# Shaping a nanobody against a hemerythrin domain

A phenylalanine on one of the target's helices lay in the middle of the binding site, a greasy ring with glutamates and arginines around it. The target was a hemerythrin domain-containing protein from an Acidobacteriota bacterium, and the binder was a nanobody (VHH). Every structure and binding effect described here was computed, and none was measured.

Target sequence: MFLQHQELLLRFELGRAASRLNEYEIELKAHMKVEEELLMPVYRRAGRIEGGPPEFFTGEHERMLSLLGKFQIAIGDLKPGQSDLPRRIIRIFDEEAVYKSLCEHHEERERNIFFPALDRVTEEDERRELVARSLGANPSIRGNFDSLTDAGAK

Starting nanobody: DVQLVESGGGLVQPGGSLRLSCAASGDIFDVLYMGWYRQAPGKQRELVATIMSDGTIDYADSVKGRFTISRDNAKNTVYLQMNSLRPEDTAVYYCNAAFWNRRDILKEYWGQGTLVTVSS

Co-folded model of the target and the binder:
């Protein structure tokens, strides 16, 4: 979805690019809501984990949303037919590269720390219920649960 | 990288006061939080106080009303004012911080610790 936003910018389809980014942000917020409201309370049972205090995950979420807000403002400042439009889009892509790097580090932290800790602190039945509730709230989160033991995911 | 250096520990009588300082230096782009943990002999390291980048402060129940955390943003320095000290406050106090680097990677840091002894 994020790449689709960038492809639209490359085609100078500015309105569609902004709309696609907004759709991406809505999906991202729904994903974050499940993690913060349903999963984080269970994660806290693991106690303090070096490199994974709960504030790291919520802090990374907030930074990601802050960057997306900056991109929407920057796209809103673009005008069709500007002679320097390609250079302005390149500068936006430079900033979006920072966002992509942040997402990669965040996903790696989730894979290596967050979800393994969920696995350690939950029993099989609890894990299955947690996954079912999370998918009920946001079905797109299914791939995040692939690492959990006996979660009932298919 | 980043270094945290604590100071201000020492020996004090019950009811006394101490002020701890922790100065951060190095590759700091932005602050997520700074704070203090403590570890008494034979016990697990426990949270004492944190101050988030947005100014939100959290205290352990055992120190509320007696300890005050504050931060000097210009110096990347966090302080812990400890009043009405009790023998059970005796511990090594560790500075703890999380900073963003220029690549938006979040890392956690710990100081070497400063000893606080509260004894008559």
């Amino acid at each position: 979805m994020f790449l689709q936003h960038q492809e639209l910018l490359l085609r100078f389809e500015l309105g569609r690019a902004a709309s696609r980014l907004n759709e991406y942000e809505i999906e991202l917020k729904a994903h974050m809501k499940v993690e913060e409201e349903l999963l984080m309370p269970v994660y806290r049972r693991a106690g303090r984990i070096e490199g994974g205090p709960p504030e790291f995950f919520t802090g990374e979420h907030e930074r990601m949303l802050s960057l997306l807000g900056k991109f929407q403002i920057a796209i809103g400042d673009l005008k069709p037919g500007q002679s320097d439009l390609p250079r302005r889009i390149i500068r936006i892509f430079d900033e979006e590269a920072v966002y992509k790097s942040l997402c990669e580090h965040h996903e790696e932290r989730e894979r290596n720390i967050f979800f393994p800790a969920l696995d350690r602190v939950t029993e099989e039945d609890e894990r299955r219920e947690l996954v079912a509730r999370s998918l009920g709230a946001n079905p797109s989160i299914r791939g995040n649960f692939d690492s959990l033991t006996d979660a009932g995911a298919k | 990288d980043v270094q945290l250096v604590e100071s201000g520990g020492g020996l004090v009588q019950p009811g006394g006061s101490l002020r701890l300082s922790c100065a951060a230096s190095g590759d700091i782009f932005d602050v997520l939080y700074m704070g203090w943990y403590r570890q008494a002999p034979g016990k697990q390291r426990e949270l004492v106080a944190t101050i988030m980048s947005d100014g939100t402060i959290d205290y352990a129940d055992s120190v509320k009303g007696r300890f005050t955390i504050s931060r000097d943003n210009a110096k990347n320095t966090v302080y812990l004012q400890m009043n009405s000290l009790r023998p059970e406050d005796t511990a090594v106090y560790y500075c703890n911080a999380a900073f963003w680097n220029r690549r938006d990677i979040l890392k956690e840091y710990w100081g070497q610790g400063t000893l606080v002894t509260v004894s008559s």

Residues are numbered sequentially along each chain, not by an antibody scheme. The phenylalanine was the target's F56, initially surrounded by the binder's L32 and Y33 from CDR1 and A98, L106 and E108 from CDR3. To one side, the binder's D30, W100 and D104 met the target's helical R63. To the other, its Y37, E108 and W110 met R48 in a target loop.

Each trial made one swap in the running best, which at first was the starting nanobody.

## Trial 1: E108L

With E108L, the predicted affinity of the binder for the target fell sharply. The CDR3 glutamate had formed a salt bridge with the target's R48 while lying against F56. Leucine could offer the ring a nonpolar surface but had no polar tip for the neighboring loop, a possible cause of the loss. The variant could not be placed reliably on the target, so its contacts were unknown.

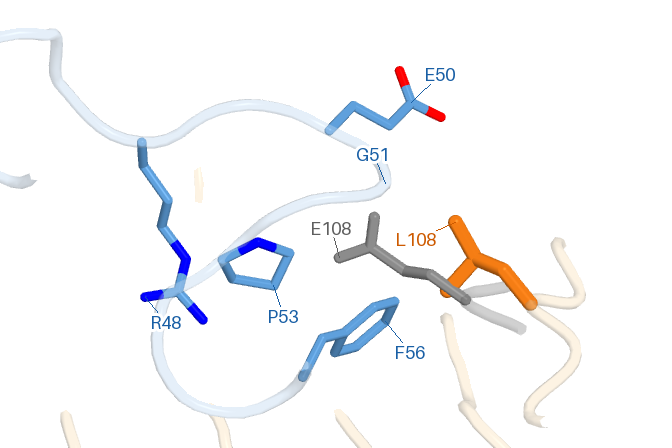
The E108L swap near the target's R48, G51 and F56, with the old side chain in gray, the new one in orange and target residues in blue. In every panel, a dashed line is a polar contact in that particular model; the text goes by what most predictions agree on, which may be fewer bonds.

## Trial 2: L106W

L106W made predicted binding much weaker. This CDR3 leucine had rested against the target's F56, with a backbone hydrogen bond to R109. No trustworthy arrangement of the complex emerged with tryptophan, whose double ring may have been too large for the space.

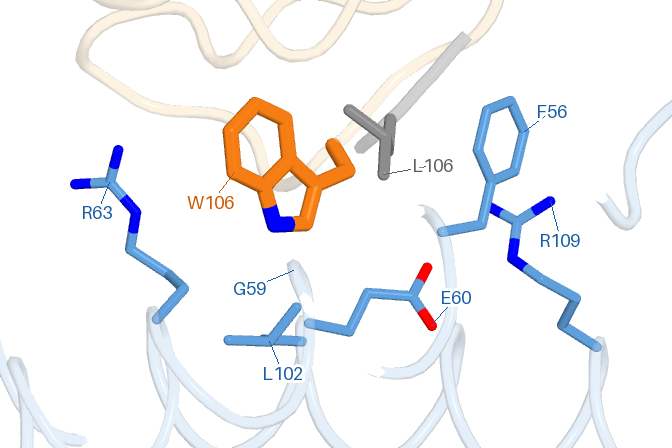
The L106W swap with the target's F56, E60 and R109.

## Trial 3: L32R

Under L32R, computed affinity held roughly steady. In CDR1, leucine had touched the target's E55 and F56. Arginine instead lay against G59, hydrogen-bonded to T58 and the E55 backbone, and formed a salt bridge with E62, while the binder's W100 lost touch with the target's L102. Exposed polar bonds compete with water, so these may only have repaid the lost packing. Leucine was kept.

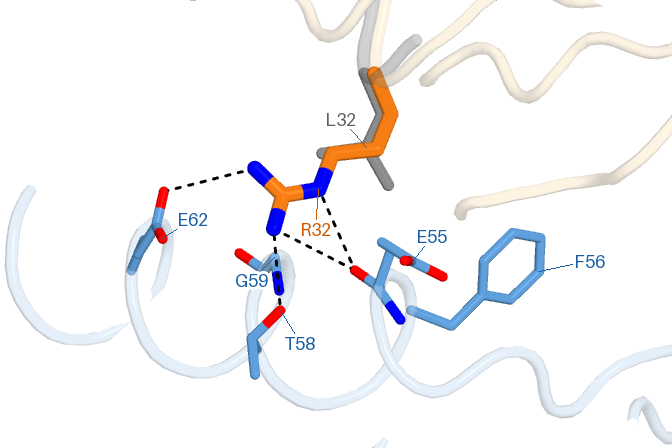
The L32R swap with the target's E55, F56, T58, G59 and E62.

## Trial 4: D30Y

In predicted binding, the D30Y variant was severely impaired. The CDR1 aspartate had made a salt bridge with the target's R63, whereas tyrosine found no lasting partner. The binder's E108 gained a hydrogen bond to the backbone of the target's G51, but this apparently could not make up for the missing charge pair.

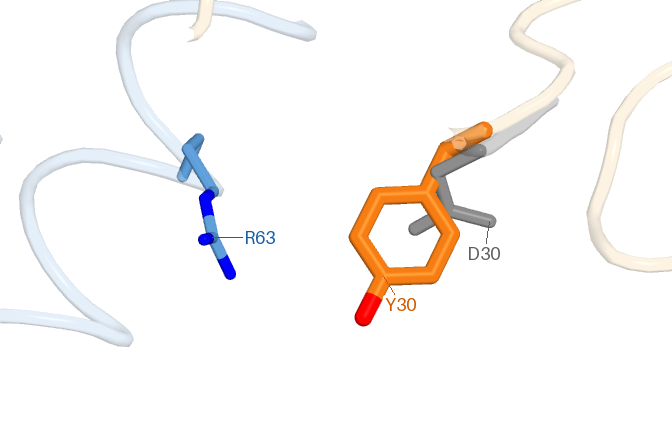
The D30Y swap with the target's R63.

## Trial 5: L32V

L32V, when compared with the running best, produced far looser predicted binding. Leucine had reached the target's E55 and F56, but with valine the position of the binder was too uncertain to read contacts. Valine branches at its beta carbon, next to the backbone, unlike leucine or the tolerated arginine, and that shape may have suited CDR1 poorly.

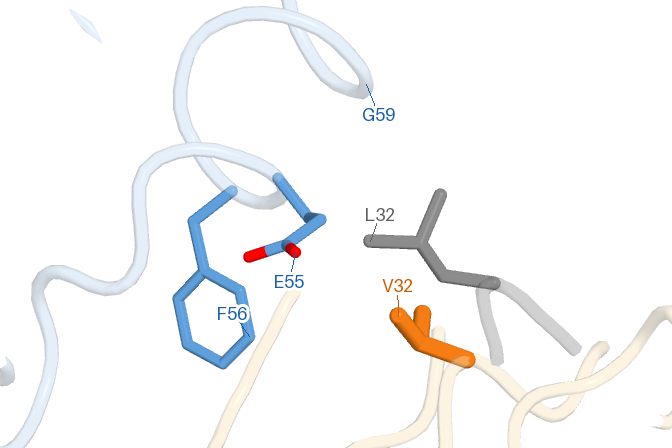
The L32V swap with the target's E55, F56 and G59.

## Trial 6: E108D

When E108D was modeled, the complex was destabilized. Aspartate kept the negative charge and the contact with the target's F56, but the salt bridge to R48 disappeared. The binder's D104 also parted from the target's V98. Charge alone seemed insufficient here, probably because a side chain one carbon shorter could not reach the target loop.

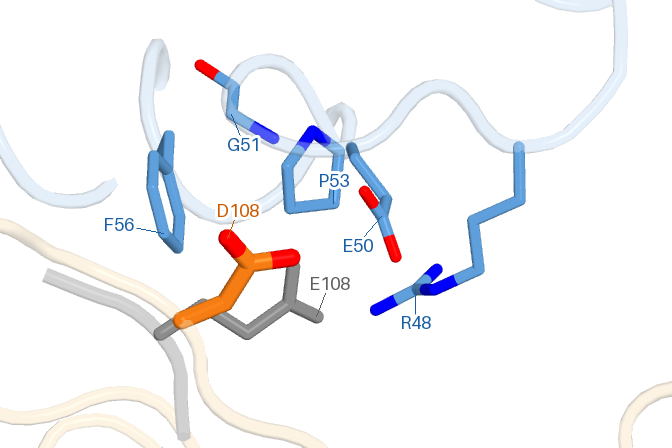
The E108D swap with the target's R48, G51 and F56.

## Trial 7: L106Y

With L106Y, predicted affinity fell steeply. As with tryptophan, no dependable complex was found to replace the one in which leucine met the target's F56 and bonded through its backbone to R109. A rigid aromatic ring again seemed hard to accommodate.

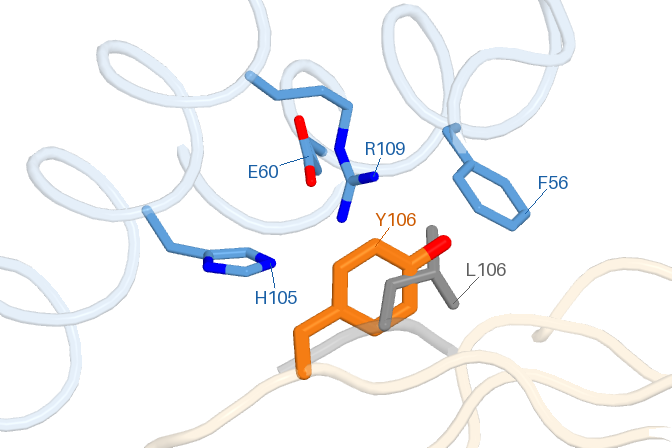
The L106Y swap with the target's F56, E60, H105 and R109.

## Trial 8: Y33L

Y33L made predicted binding stronger. The CDR1 tyrosine had covered the target's E55 and F56, while leucine touched only E55.

The wider interface shifted too. In the binder's framework, R45 gained a salt bridge with the target's E50 and L47 settled against R48, while in CDR3, I105 reached the target's S101. Meanwhile the binder's L32 lost E55, W100 lost L102, and E108 lost its bridge to R48. The smaller side chain may have let the nanobody seat differently, bringing more framework to the target loop. This variant became the running best.

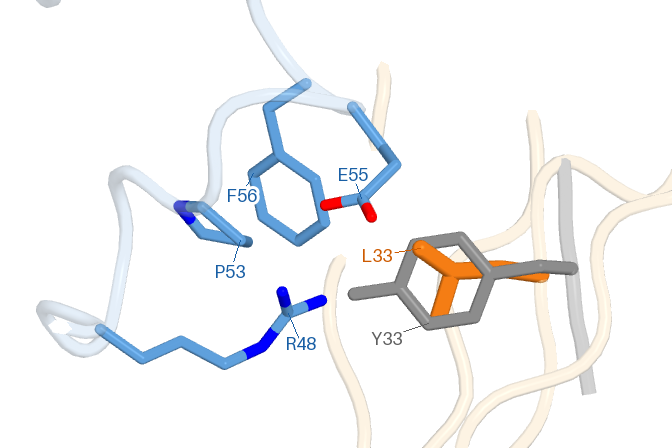
The Y33L swap with the target's R48, P53, E55 and F56.

## Trial 9: A98G

Under A98G, computed affinity went up. Alanine's methyl group, at the base of CDR3, had pressed on the target's F56, and glycine only grazed it. The binder's L106 gained contact with the target's E60, although I105 lost S101. Removing the methyl plausibly gave the ring room and let CDR3 settle closer. A98G joined Y33L in the running best.

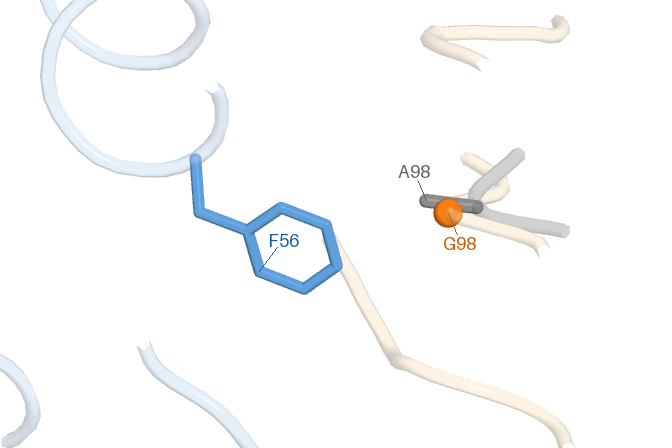
The A98G swap with the target's F56.

## Trial 10: L106V

In predicted binding, the L106V variant was impaired. Valine preserved leucine's contacts with the target's F56 and E60 and the backbone bond to R109. The target's R48 traded the binder's L47 for W110 and a salt bridge with E108. These contacts did not clearly explain the decline, though valine may have underfilled a space that the aromatic rings overfilled.

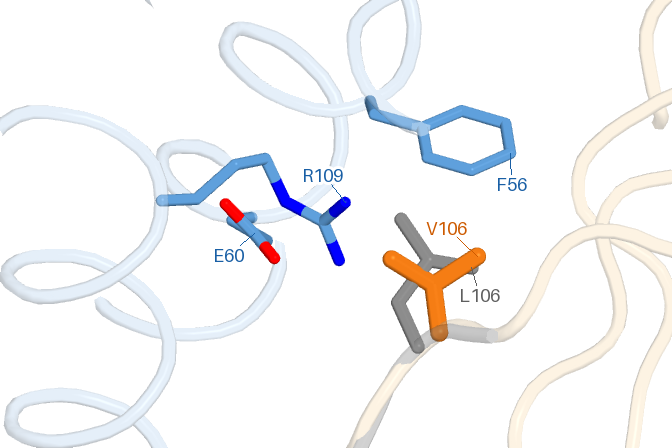
The L106V swap with the target's F56, E60 and R109.

## Trial 11: L33H

L33H, set against the running best, produced looser predicted binding. Histidine lay against the target's F56, where leucine had touched E55. The binder's L32 regained E55, and the target's R48 bonded to the binder's N96 and E108 but lost L47. Since both tyrosine and histidine fared worse than leucine, this position seemed to prefer an aliphatic side chain to a polar ring.

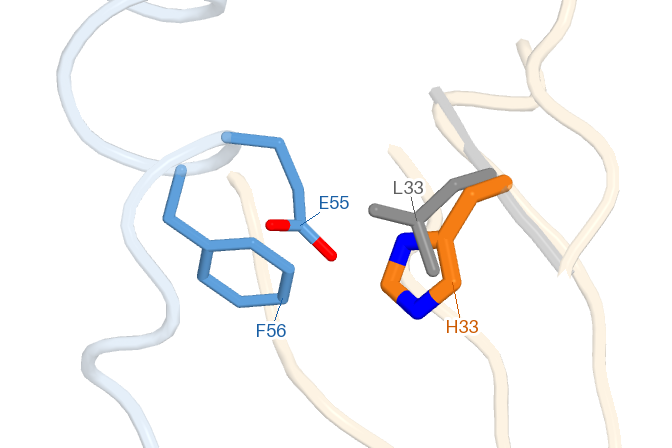
The L33H swap with the target's E55 and F56.

## Trial 12: L32I

When L32I was modeled, the complex was strongly destabilized. Isoleucine touched the target's F56 just as leucine had, and the binder's W100 even regained the target's L102, so the contacts offered no explanation. Isoleucine shares valine's beta branch, however, which supported the inference that bulk beside the backbone was unwelcome here.

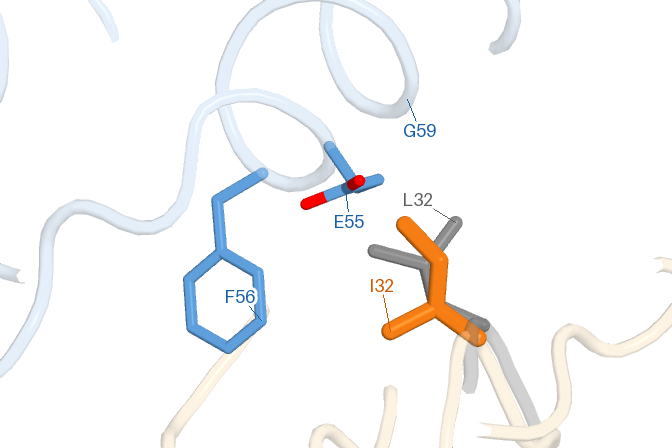
The L32I swap with the target's E55, F56 and G59.

## Trial 13: W100H

With W100H, predicted affinity fell a long way. The CDR3 tryptophan had spread across the target's G59, E60 and R63, and histidine retained only R63. Glycine leaves a flat patch on a helix that a broad ring can cover, and the smaller, more polar histidine probably could not span it.

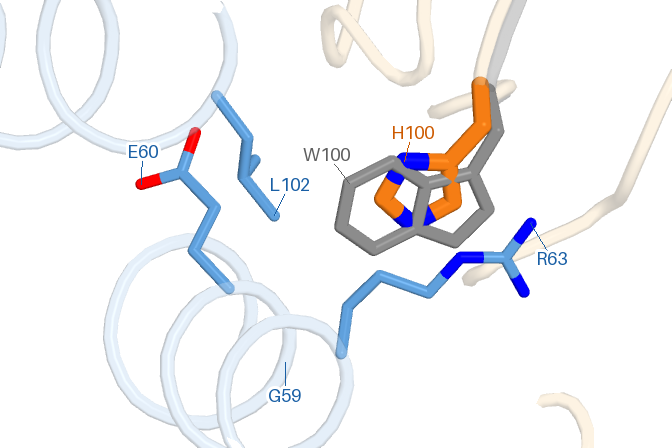
The W100H swap with the target's G59, E60, R63 and L102.

## Trial 14: G98L

G98L made computed binding far weaker. Where glycine had skimmed the target's F56, leucine pressed on P53, E55 and F56. The binder's W100 regained L102, but L32 lost F56, L47 lost R48, and L106 lost its backbone bond to R109. Leucine appeared to act as a wedge, making contacts at its neighbors' expense. This fitted the earlier preference for glycine over alanine.

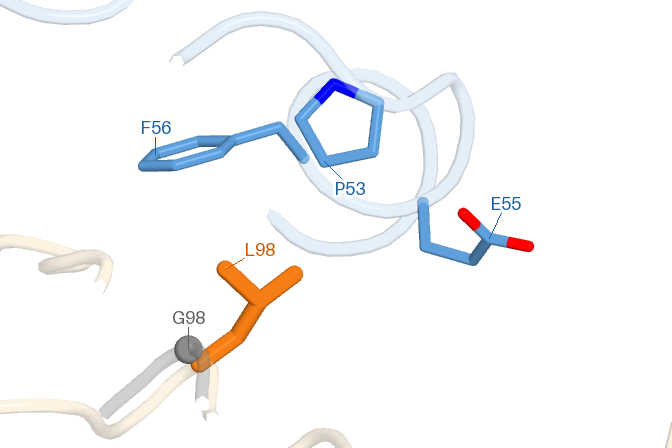
The G98L swap with the target's P53, E55 and F56.

## Trial 15: D104T

Under D104T, predicted affinity was essentially unchanged. The CDR3 aspartate had touched the target's V98 and formed a salt bridge with R63. Threonine lay against R63 and L102 without that bridge, and the target's R48 again exchanged the binder's L47 for E108 and W110. The charge seemed dispensable, perhaps because the binder's D30 already paired with R63. The swap was not carried forward.

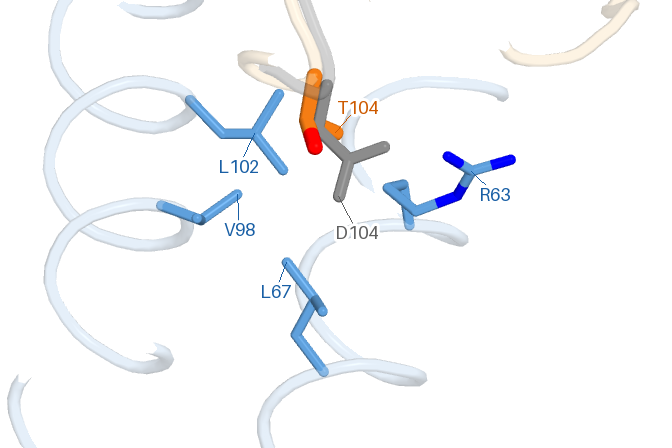
The D104T swap with the target's R63, V98 and L102.

## Trial 16: L106F

In predicted binding, the L106F variant was badly impaired. Leucine had fitted against the target's F56 and E60, with its backbone bonded to R109, whereas phenylalanine yielded no credible bound arrangement. This ring has no polar group, so the trouble with aromatics here was more likely size and shape than polarity.

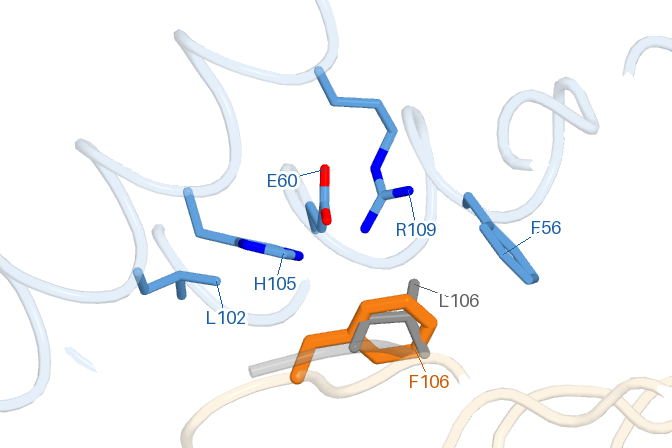
The L106F swap with the target's F56, E60 and R109.

## Trial 17: E108I

E108I, compared with the running best, produced much looser predicted binding. By now the glutamate touched the target's E50 and F56 and hydrogen-bonded to the G51 backbone. Isoleucine touched F56 and R109 but let go of the loop, and the binder's Y37 lost its hydrogen bond to R48. New contacts from the binder's L32 to G59 and L33 to P53 did not compensate. Together with leucine and aspartate, this suggested that the position needed both reach and a polar tip.

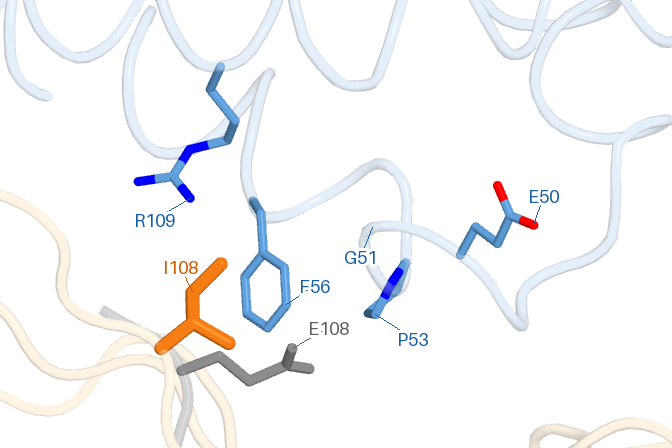
The E108I swap with the target's E50, G51, F56 and R109.

## Trial 18: D104G

When D104G was modeled, the complex was stabilized. Glycine gave up aspartate's salt bridge with the target's R63 and only brushed V98 and L102. In return, the binder's W100 regained the target's L102, and its R103 formed a backbone hydrogen bond to S101. Threonine had removed the charge without benefit, so the gain probably came from glycine's small size or backbone freedom. The swap was kept.

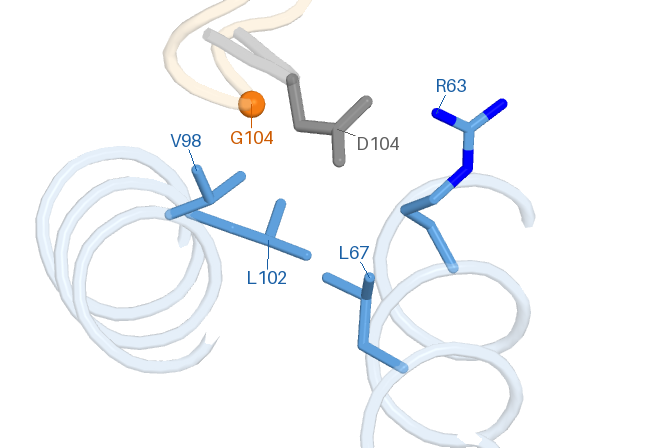
The D104G swap with the target's R63, V98 and L102.

## What the target wants from a binder

The best design overall combined Y33L, A98G and D104G. It was predicted to bind far better than the starting nanobody, and its interface was modeled with confidence.

Final nanobody: DVQLVESGGGLVQPGGSLRLSCAASGDIFDVLLMGWYRQAPGKQRELVATIMSDGTIDYADSVKGRFTISRDNAKNTVYLQMNSLRPEDTAVYYCNAGFWNRRGILKEYWGQGTLVTVSS

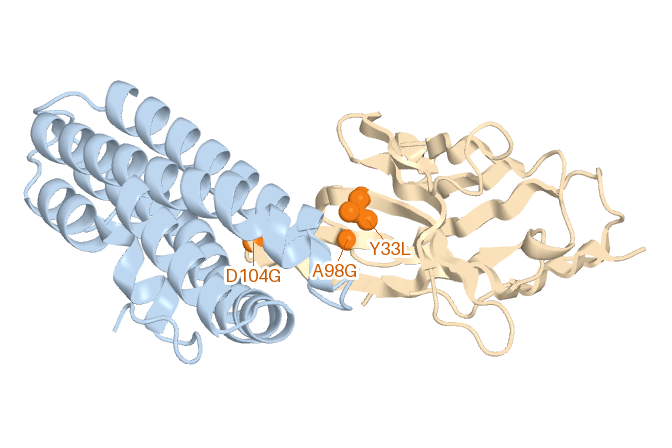
The whole final complex, with the target in pale blue, the binder in pale orange and the side chains that differ from the start as orange spheres.

The predictions favored surrounding the target's F56 without crowding it, using leucines at binder positions 32, 33 and 106 and glycine at 98. Arginine was an even trade at 32. On the neighboring helical surface, they favored the broad W100 over the target's G59, E60, R63 and L102, with glycine at 104 apparently letting CDR3 lie close.

The favored polar anchors were the binder's D30, paired with the target's R63, and a full-length glutamate at 108, reaching the loop at G51. The final model also held that loop through framework residues, with Y37 and L47 on the target's R48 and R45 on E50, although these positions were never varied.

The predictions argued against beta-branched residues at 32, polar rings at 33, bulk at 98, a smaller ring at 100, aromatics or valine at 106, and removing the acid at 30 or shortening or removing it at 108. Added contacts alone were a poor guide, since every swap that improved predicted binding made a side chain smaller and gave up some of its own contact while other binder residues gained theirs.